A leucine on a helix of the target, an SRPBCC family protein from Actinomycetes, lies within the largely hydrophobic site covered by this 91-residue minibinder. All structures and effects on binding here come from computation, not from measurement.

Target sequence: MTADVRVARRVAVPADVAWHVLTDWPAQGSWMPLTRVRVAGPGDGREVGARLEAWTGVGRAGFLDTMVVTAWEPPRRCEVLHTGRLVRGPGIFAVRPVGEADCEVVWEEWLDLPLGVAGRVGWPVVRPLVRAGLSVALRRFAGYAERLHRLR

Starting binder: GINLSQYTDENFDEDDLVDRYPEALLQIGIKFMIAMNALEEAGLAGSPGASEMLFDATMSLLNPDEQKLFKFVVKMAKAMVRRERRRARRQ

The two are predicted to dock like this:
Amino acid sequence: MTADVRVARRVAVPADVAWHVLTDWPAQGSWMPLTRVRVAGPGDGREVGARLEAWTGVGRAGFLDTMVVTAWEPPRRCEVLHTGRLVRGPGIFAVRPVGEADCEVVWEEWLDLPLGVAGRVGWPVVRPLVRAGLSVALRRFAGYAERLHRLR
Amino acid sequence: GINLSQYTDENFDEDDLVDRYPEALLQIGIKFMIAMNALEEAGLAGSPGASEMLFDATMSLLNPDEQKLFKFVVKMAKAMVRRERRRARRQ
């Protein structure tokens, strides 16, 4: 199954470092602007069945992205299911070693738009905007992970 | 500012645009999703004219440079779909 949106980026840290930074869910706001993430319930969100909530917004205007972890394959792969009103569908975060000092991070989304007619007409606009946004987010992630790793 | 004069619907490259205007594109994407959520919460997402309402709501959240880039992305996305449909019919 081909994802609706797929972005990938080389990150200049070992794969296990990228994995730990990526799956530190509450820290996502350090590289994703305007976003706060919490683990809804006990634990750190690093297991199947964990529930995650991401709020993205400006002032009072925002949206809630709720997720359930549906596959957990450390240190390489995590699947979530977006369960919100707006953001729905599976997502995959994967980390692939390239060498001992670098890796590739892949982010895939299958988006089930809630807008029936708007979904058919609007998807050509939604897809490039979402792809661009996720590409920038991964660029920021790489910089953040590289800075953390360098500062150790 | 934003300068889009070099782009046509035939040479548009999403990756180049991301390289040139990463923060503006991210802001546009976020504000687009905020506007979509507002329509969904108001029960308007399935209404006649929902696409126009979404465009207008998004524009109202954007500064002038972001508006310019957003309009361009919308225009190019529609042009790319038309090109893909023409190619598919020729196969």

That leucine is target L129, which meets binder helices 2 and 4 in the starting design. Helix 2 also reaches target L34, F63 and L86, while helix 1 faces target R131.

The first variant is P22V/A45F/A50W. Binder P22 in helix 2 rests on target V136, loop residue A45 grazes target A118, and A50 in helix 3 has no lasting contact. By the model's reckoning, this variant is a weaker binder than the starting design. V22 keeps its partner, F45 meets target P114 and V117, and W50 meets G116 and V117. Helix 1, however, loses contacts with target P128, R131 and A132, so the added bulk may shift the binder, though no single mutation can be blamed.

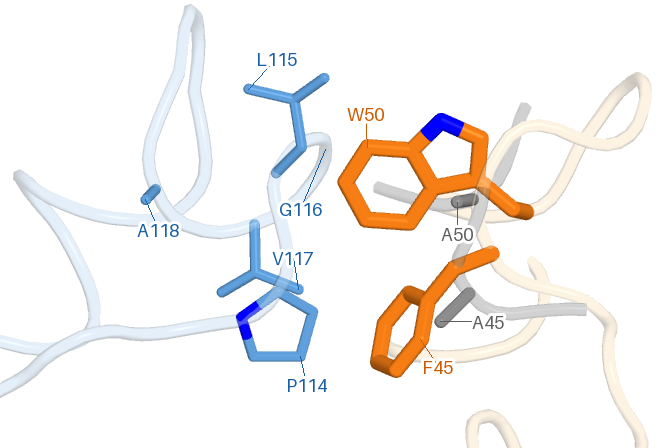
A45F and A50W beside target P114 to A118, with old side chains in gray, new ones in orange and target residues in blue. Only one of the repeated predictions is pictured each time, with dashes for its possible hydrogen bonds; the text follows the consensus of the predictions, so the two can differ.

F12Y/I30V/E40M changes a loop residue with no regular target partner, along with two helix 2 residues: I30, against target L34 and T56, and E40, against target P114. Carrying these mutations, the modelled complex appears more stable than the starting one, and this becomes the best design so far. Y12 still has no partner, V30 keeps both of its neighbors, and M40 adds target R85 and L86, while binder N37 loses its hydrogen bond to the backbone of target G62. A better fit along helix 2 is plausible, but the mutations share the credit.

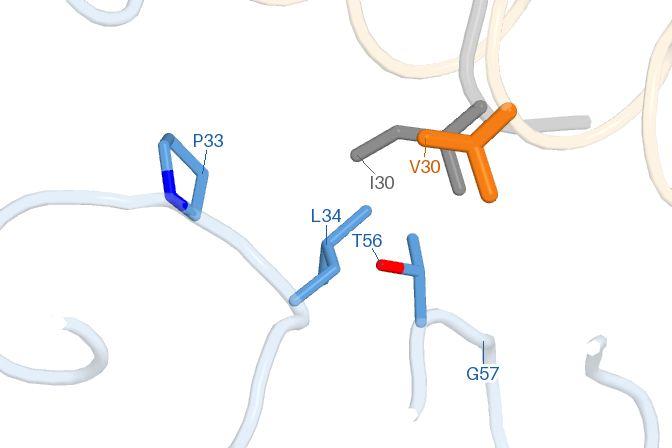
I30V with target P33, L34, T56 and G57.

E23D shortens a helix 2 glutamate that forms a salt bridge with target R140. The mutation is predicted to be neutral for binding and is not kept. D23 makes no consistent contact, which suggests that the bridge contributes little.

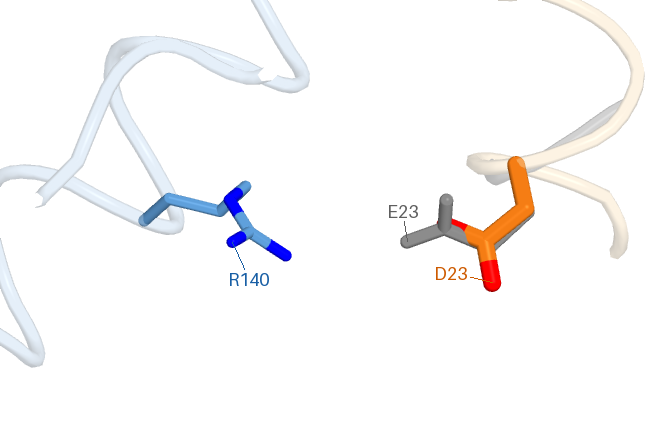
E23D and target R140.

E52D shortens a helix 3 glutamate that has no settled contact with the target. According to the prediction, it makes the binder no better or worse at holding the target, and E52 stays. The aspartate also finds no partner and keeps the same charge, so the interface probably changes little.

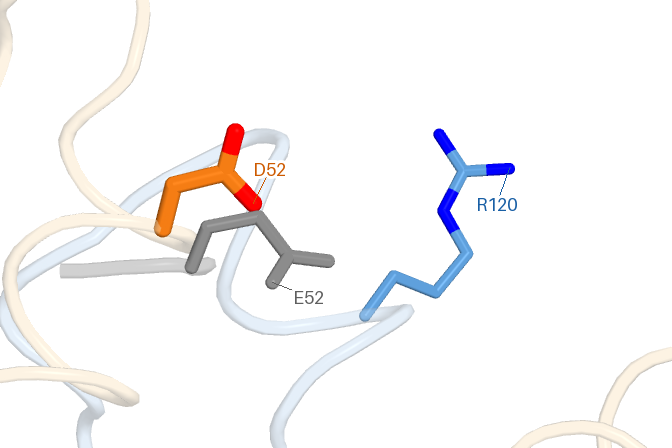
E52D and target R120.

Q27M replaces a helix 2 glutamine that only brushes target L34 and V58. The variant's affinity is estimated to be higher than that of the best design so far, and the mutation is carried forward. M27 settles against target L34, and a flexible nonpolar chain likely suits that leucine better than an amide does. Elsewhere, binder E14 gains a salt bridge with target R127 and binder V18 meets target P128 and R131, while binder V81 leaves target P124.

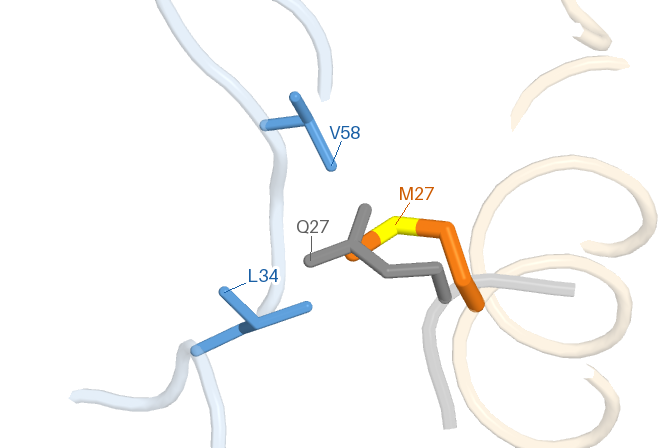
Q27M with target L34 and V58.

E14Y alters the helix 1 glutamate that lies against target R127 and P128 and pairs its charge with R127 and R131. The model rates this variant a weaker binder than the best design so far, so it is dropped. Y14 merely skims target P128, R131 and A132, and binder V18 loses target R131. The likely cost is the missing negative charge beside the arginines.

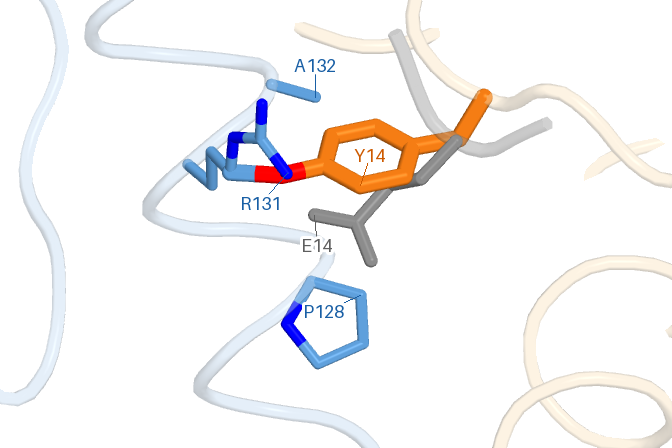
E14Y near target P128, R131 and A132, with the old binder laid onto the new pose.

E14Q/L25K/M33F changes the same glutamate together with two helix 2 residues: L25, on target L129 and A132, and M33, on target F63 and L86. With these mutations, the computed complex appears far less stable than that of the best design so far, and none is kept. The binder cannot be placed reliably, so there are no new contacts to interpret. Lost salt bridges, a lysine on a nonpolar patch or crowding by phenylalanine could each contribute.

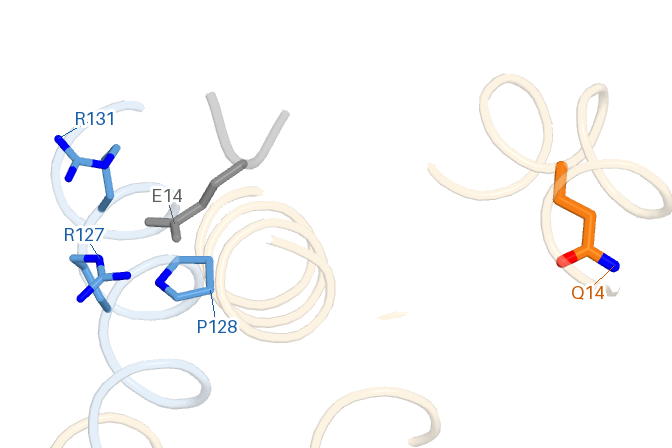
E14Q near target R127, P128 and R131, with the variant laid onto the earlier design's pose.

L25D changes only the leucine that covers target L129 and A132. It is predicted to be strongly unfavorable for binding, and L25 stays. Again the binder's position is uncertain. Aspartate probably gives up hydrophobic packing and puts a charge where nothing compensates for taking it out of water, a problem the earlier lysine may share.

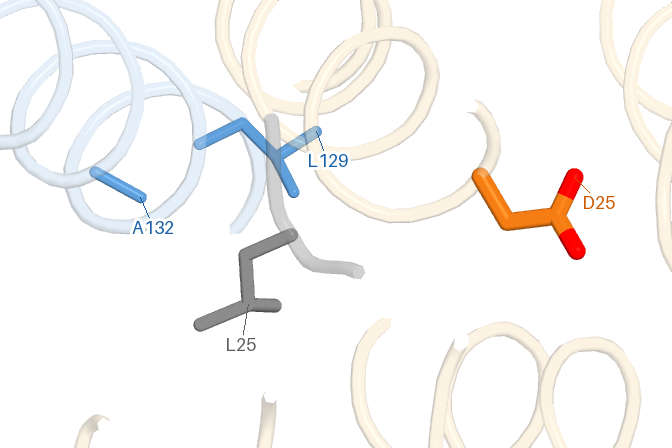
L25D near target L129 and A132, with the variant overlaid on the earlier design's pose.

D15L/G29S/F70L spans three binder helices. D15 in helix 1 forms a salt bridge with target R131, while G29 in helix 2 and F70 in helix 4 lightly touch target L129 and V125, respectively. According to the prediction, the set makes the binder worse at holding the target, and it is discarded. L15 rests on target R131 without the charge pair, S29 hydrogen bonds to the backbone of target L129 and G133, and L70 meets L129. Binder V18 shifts to target S135 and V136, and binder E14 loses its bridge to R127. The changes along helix 1 may outweigh the new bonds, although the individual effects cannot be separated.

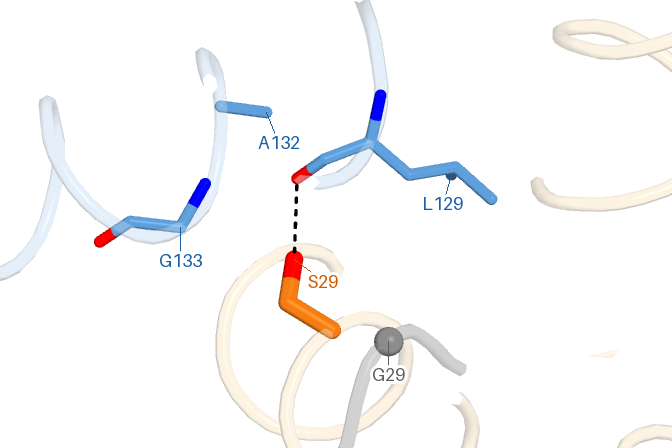
G29S with target L129, A132 and G133.

A77V enlarges a helix 4 alanine that sits against target P124 and V125. Its estimated affinity is far lower than that of the best design so far, so alanine stays. V77 touches the same pair, but distant contacts rearrange: binder E14 loses its bridge to target R127, binder V18 leaves target P128 and R131, and binder D19 pairs with target R139. A branched side chain in a tight space may push the whole binder out of position.

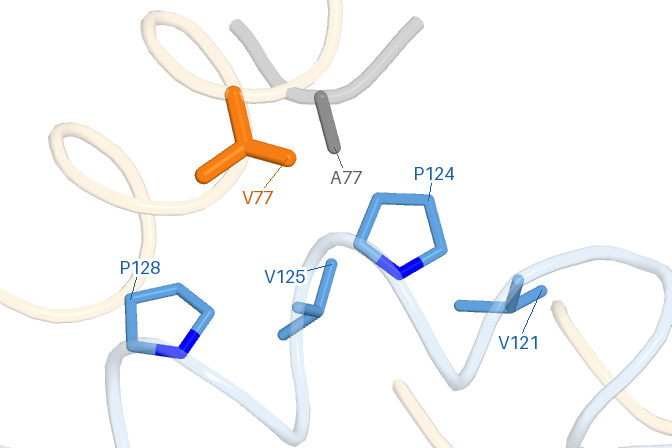
A77V with target V121, P124, V125 and P128.

L25D/F70L/V73F replaces the leucine over target L129 and A132 along with two helix 4 residues, F70 grazing target V125 and V73 resting on it. By the model's reckoning, this is a much weaker binder than the best design so far, and it is set aside. No dependable pose emerges. L25D alone causes a large predicted loss, so the result says little about the other two mutations.

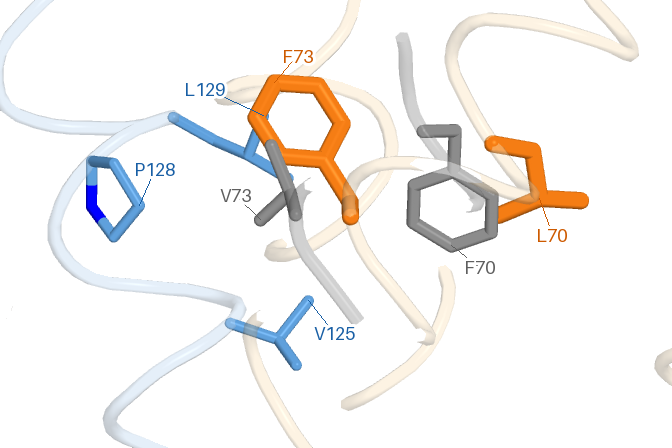
V73F and F70L near target V125, P128 and L129, with the variant laid onto the earlier design's pose.

R85E reverses the charge of a binder helix 4 arginine that lies close to target R120. Carrying it, the modelled complex appears more stable than that of the best design so far, and the mutation is kept. E85 lies against R120 and forms a salt bridge with it, so the gain probably comes from turning repulsion into attraction. Binder A50 also picks up target V117, while binder F32 and M40 lose target L129 and L86, respectively.

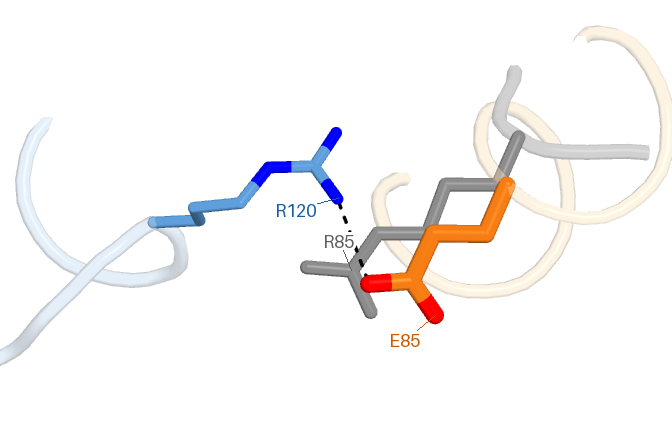
Binder R85E and target R120.

G29F puts an aromatic ring on the helix 2 glycine that scarcely reaches target L129. It is computed to be neutral for binding and is not adopted. F29 nestles against target V126, L129 and V130, and binder E84 gains a salt bridge with target R120. There seems to be room for the ring, but the contacts do not explain why it brings no benefit.

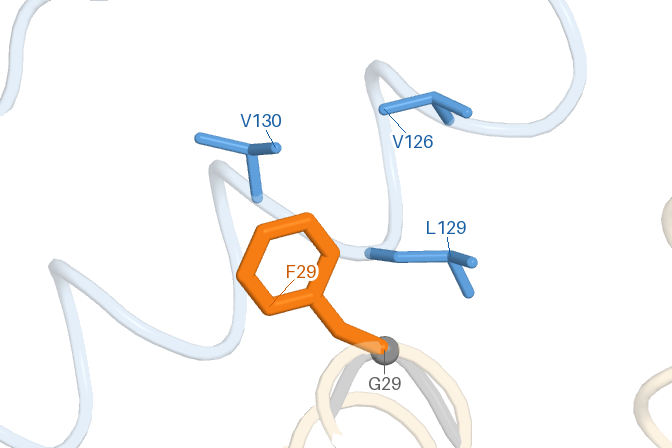
G29F with target V126, L129 and V130.

In E14R/E23A/I34W, the replaced residues are E14, bridged to target R127 and R131, E23, now only brushing target V136 and R139, and I34 in helix 2, on target A61 and G62. According to the prediction, these mutations make the binder far worse at holding the target, and they are dropped. R14 hardly reaches target R131, A23 has no partner, and W34 keeps the isoleucine's neighbors. Binder V18, L25 and L26 each lose some packing. Repulsion between arginines is a likely contributor, in line with E14Y, though the tryptophan's bulk may also matter.

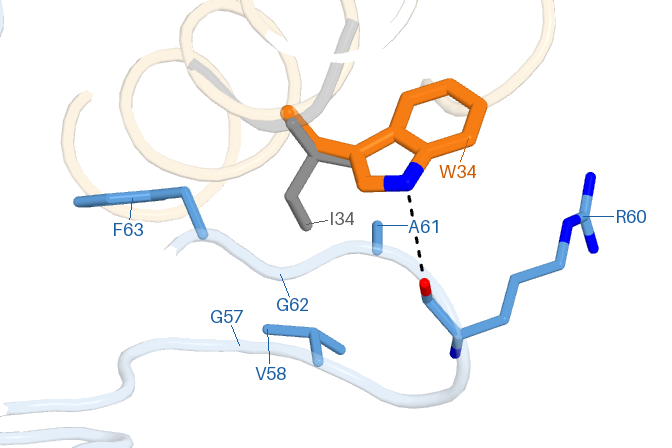
I34W with target G57, V58 and R60 to F63.

M40E restores the original glutamate in helix 2, where methionine touches target R85 and P114. The variant's affinity is estimated to be close to that of the best design so far, and M40 stays. E40 forms a salt bridge with target R85 and leans on L86, apparently an even trade. This hints that the earlier gain from F12Y/I30V/E40M owes little to the methionine, although the surrounding design has since changed.

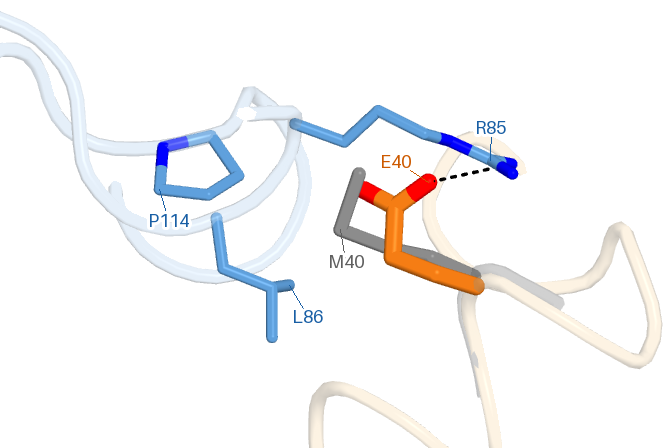
M40E with target R85, L86 and P114.

The best design overall carries F12Y/Q27M/I30V/E40M/R85E. It is predicted to bind far better than the starting design, and its interface is modelled with confidence.

Final binder: GINLSQYTDENYDEDDLVDRYPEALLMIGVKFMIAMNALMEAGLAGSPGASEMLFDATMSLLNPDEQKLFKFVVKMAKAMVRREERRARRQ

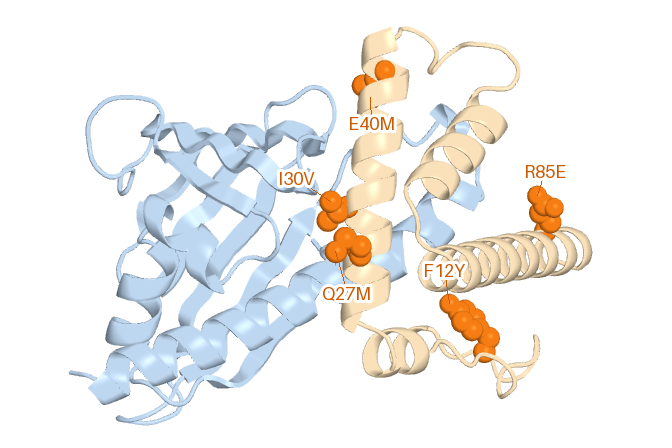
The whole final complex, with the target in pale blue, the binder in pale orange and side chains that differ from the start as orange spheres.

The predictions favor a hydrophobic binder face flanked by acidic residues. On helix 2, they favor leucine at position 25 over target L129 and A132, and methionine at 27 against target L34. Binder L26, I28, V30, F32, M33, I34 and M36 fill out that face, though none is tested alone. On helix 4, valines at 73, 74 and 81 surround position 77, where a small alanine suits target P124 and V125. At the edges, the preferred side chains are glutamate at binder 14 for target R127 and R131, with binder D15 alongside, and glutamate at binder 85 for target R120.

Binder position 40 accepts methionine or glutamate, 29 accepts glycine or phenylalanine, and 23 and 52 accept either acid. The predictions argue against a charge at 25 (most clearly aspartate), a branched valine at 77, losing the acid at 14, and a positive charge facing target R120. New contacts alone do not promise better predicted binding, especially when they come with a loosening of helix 1 around target R131.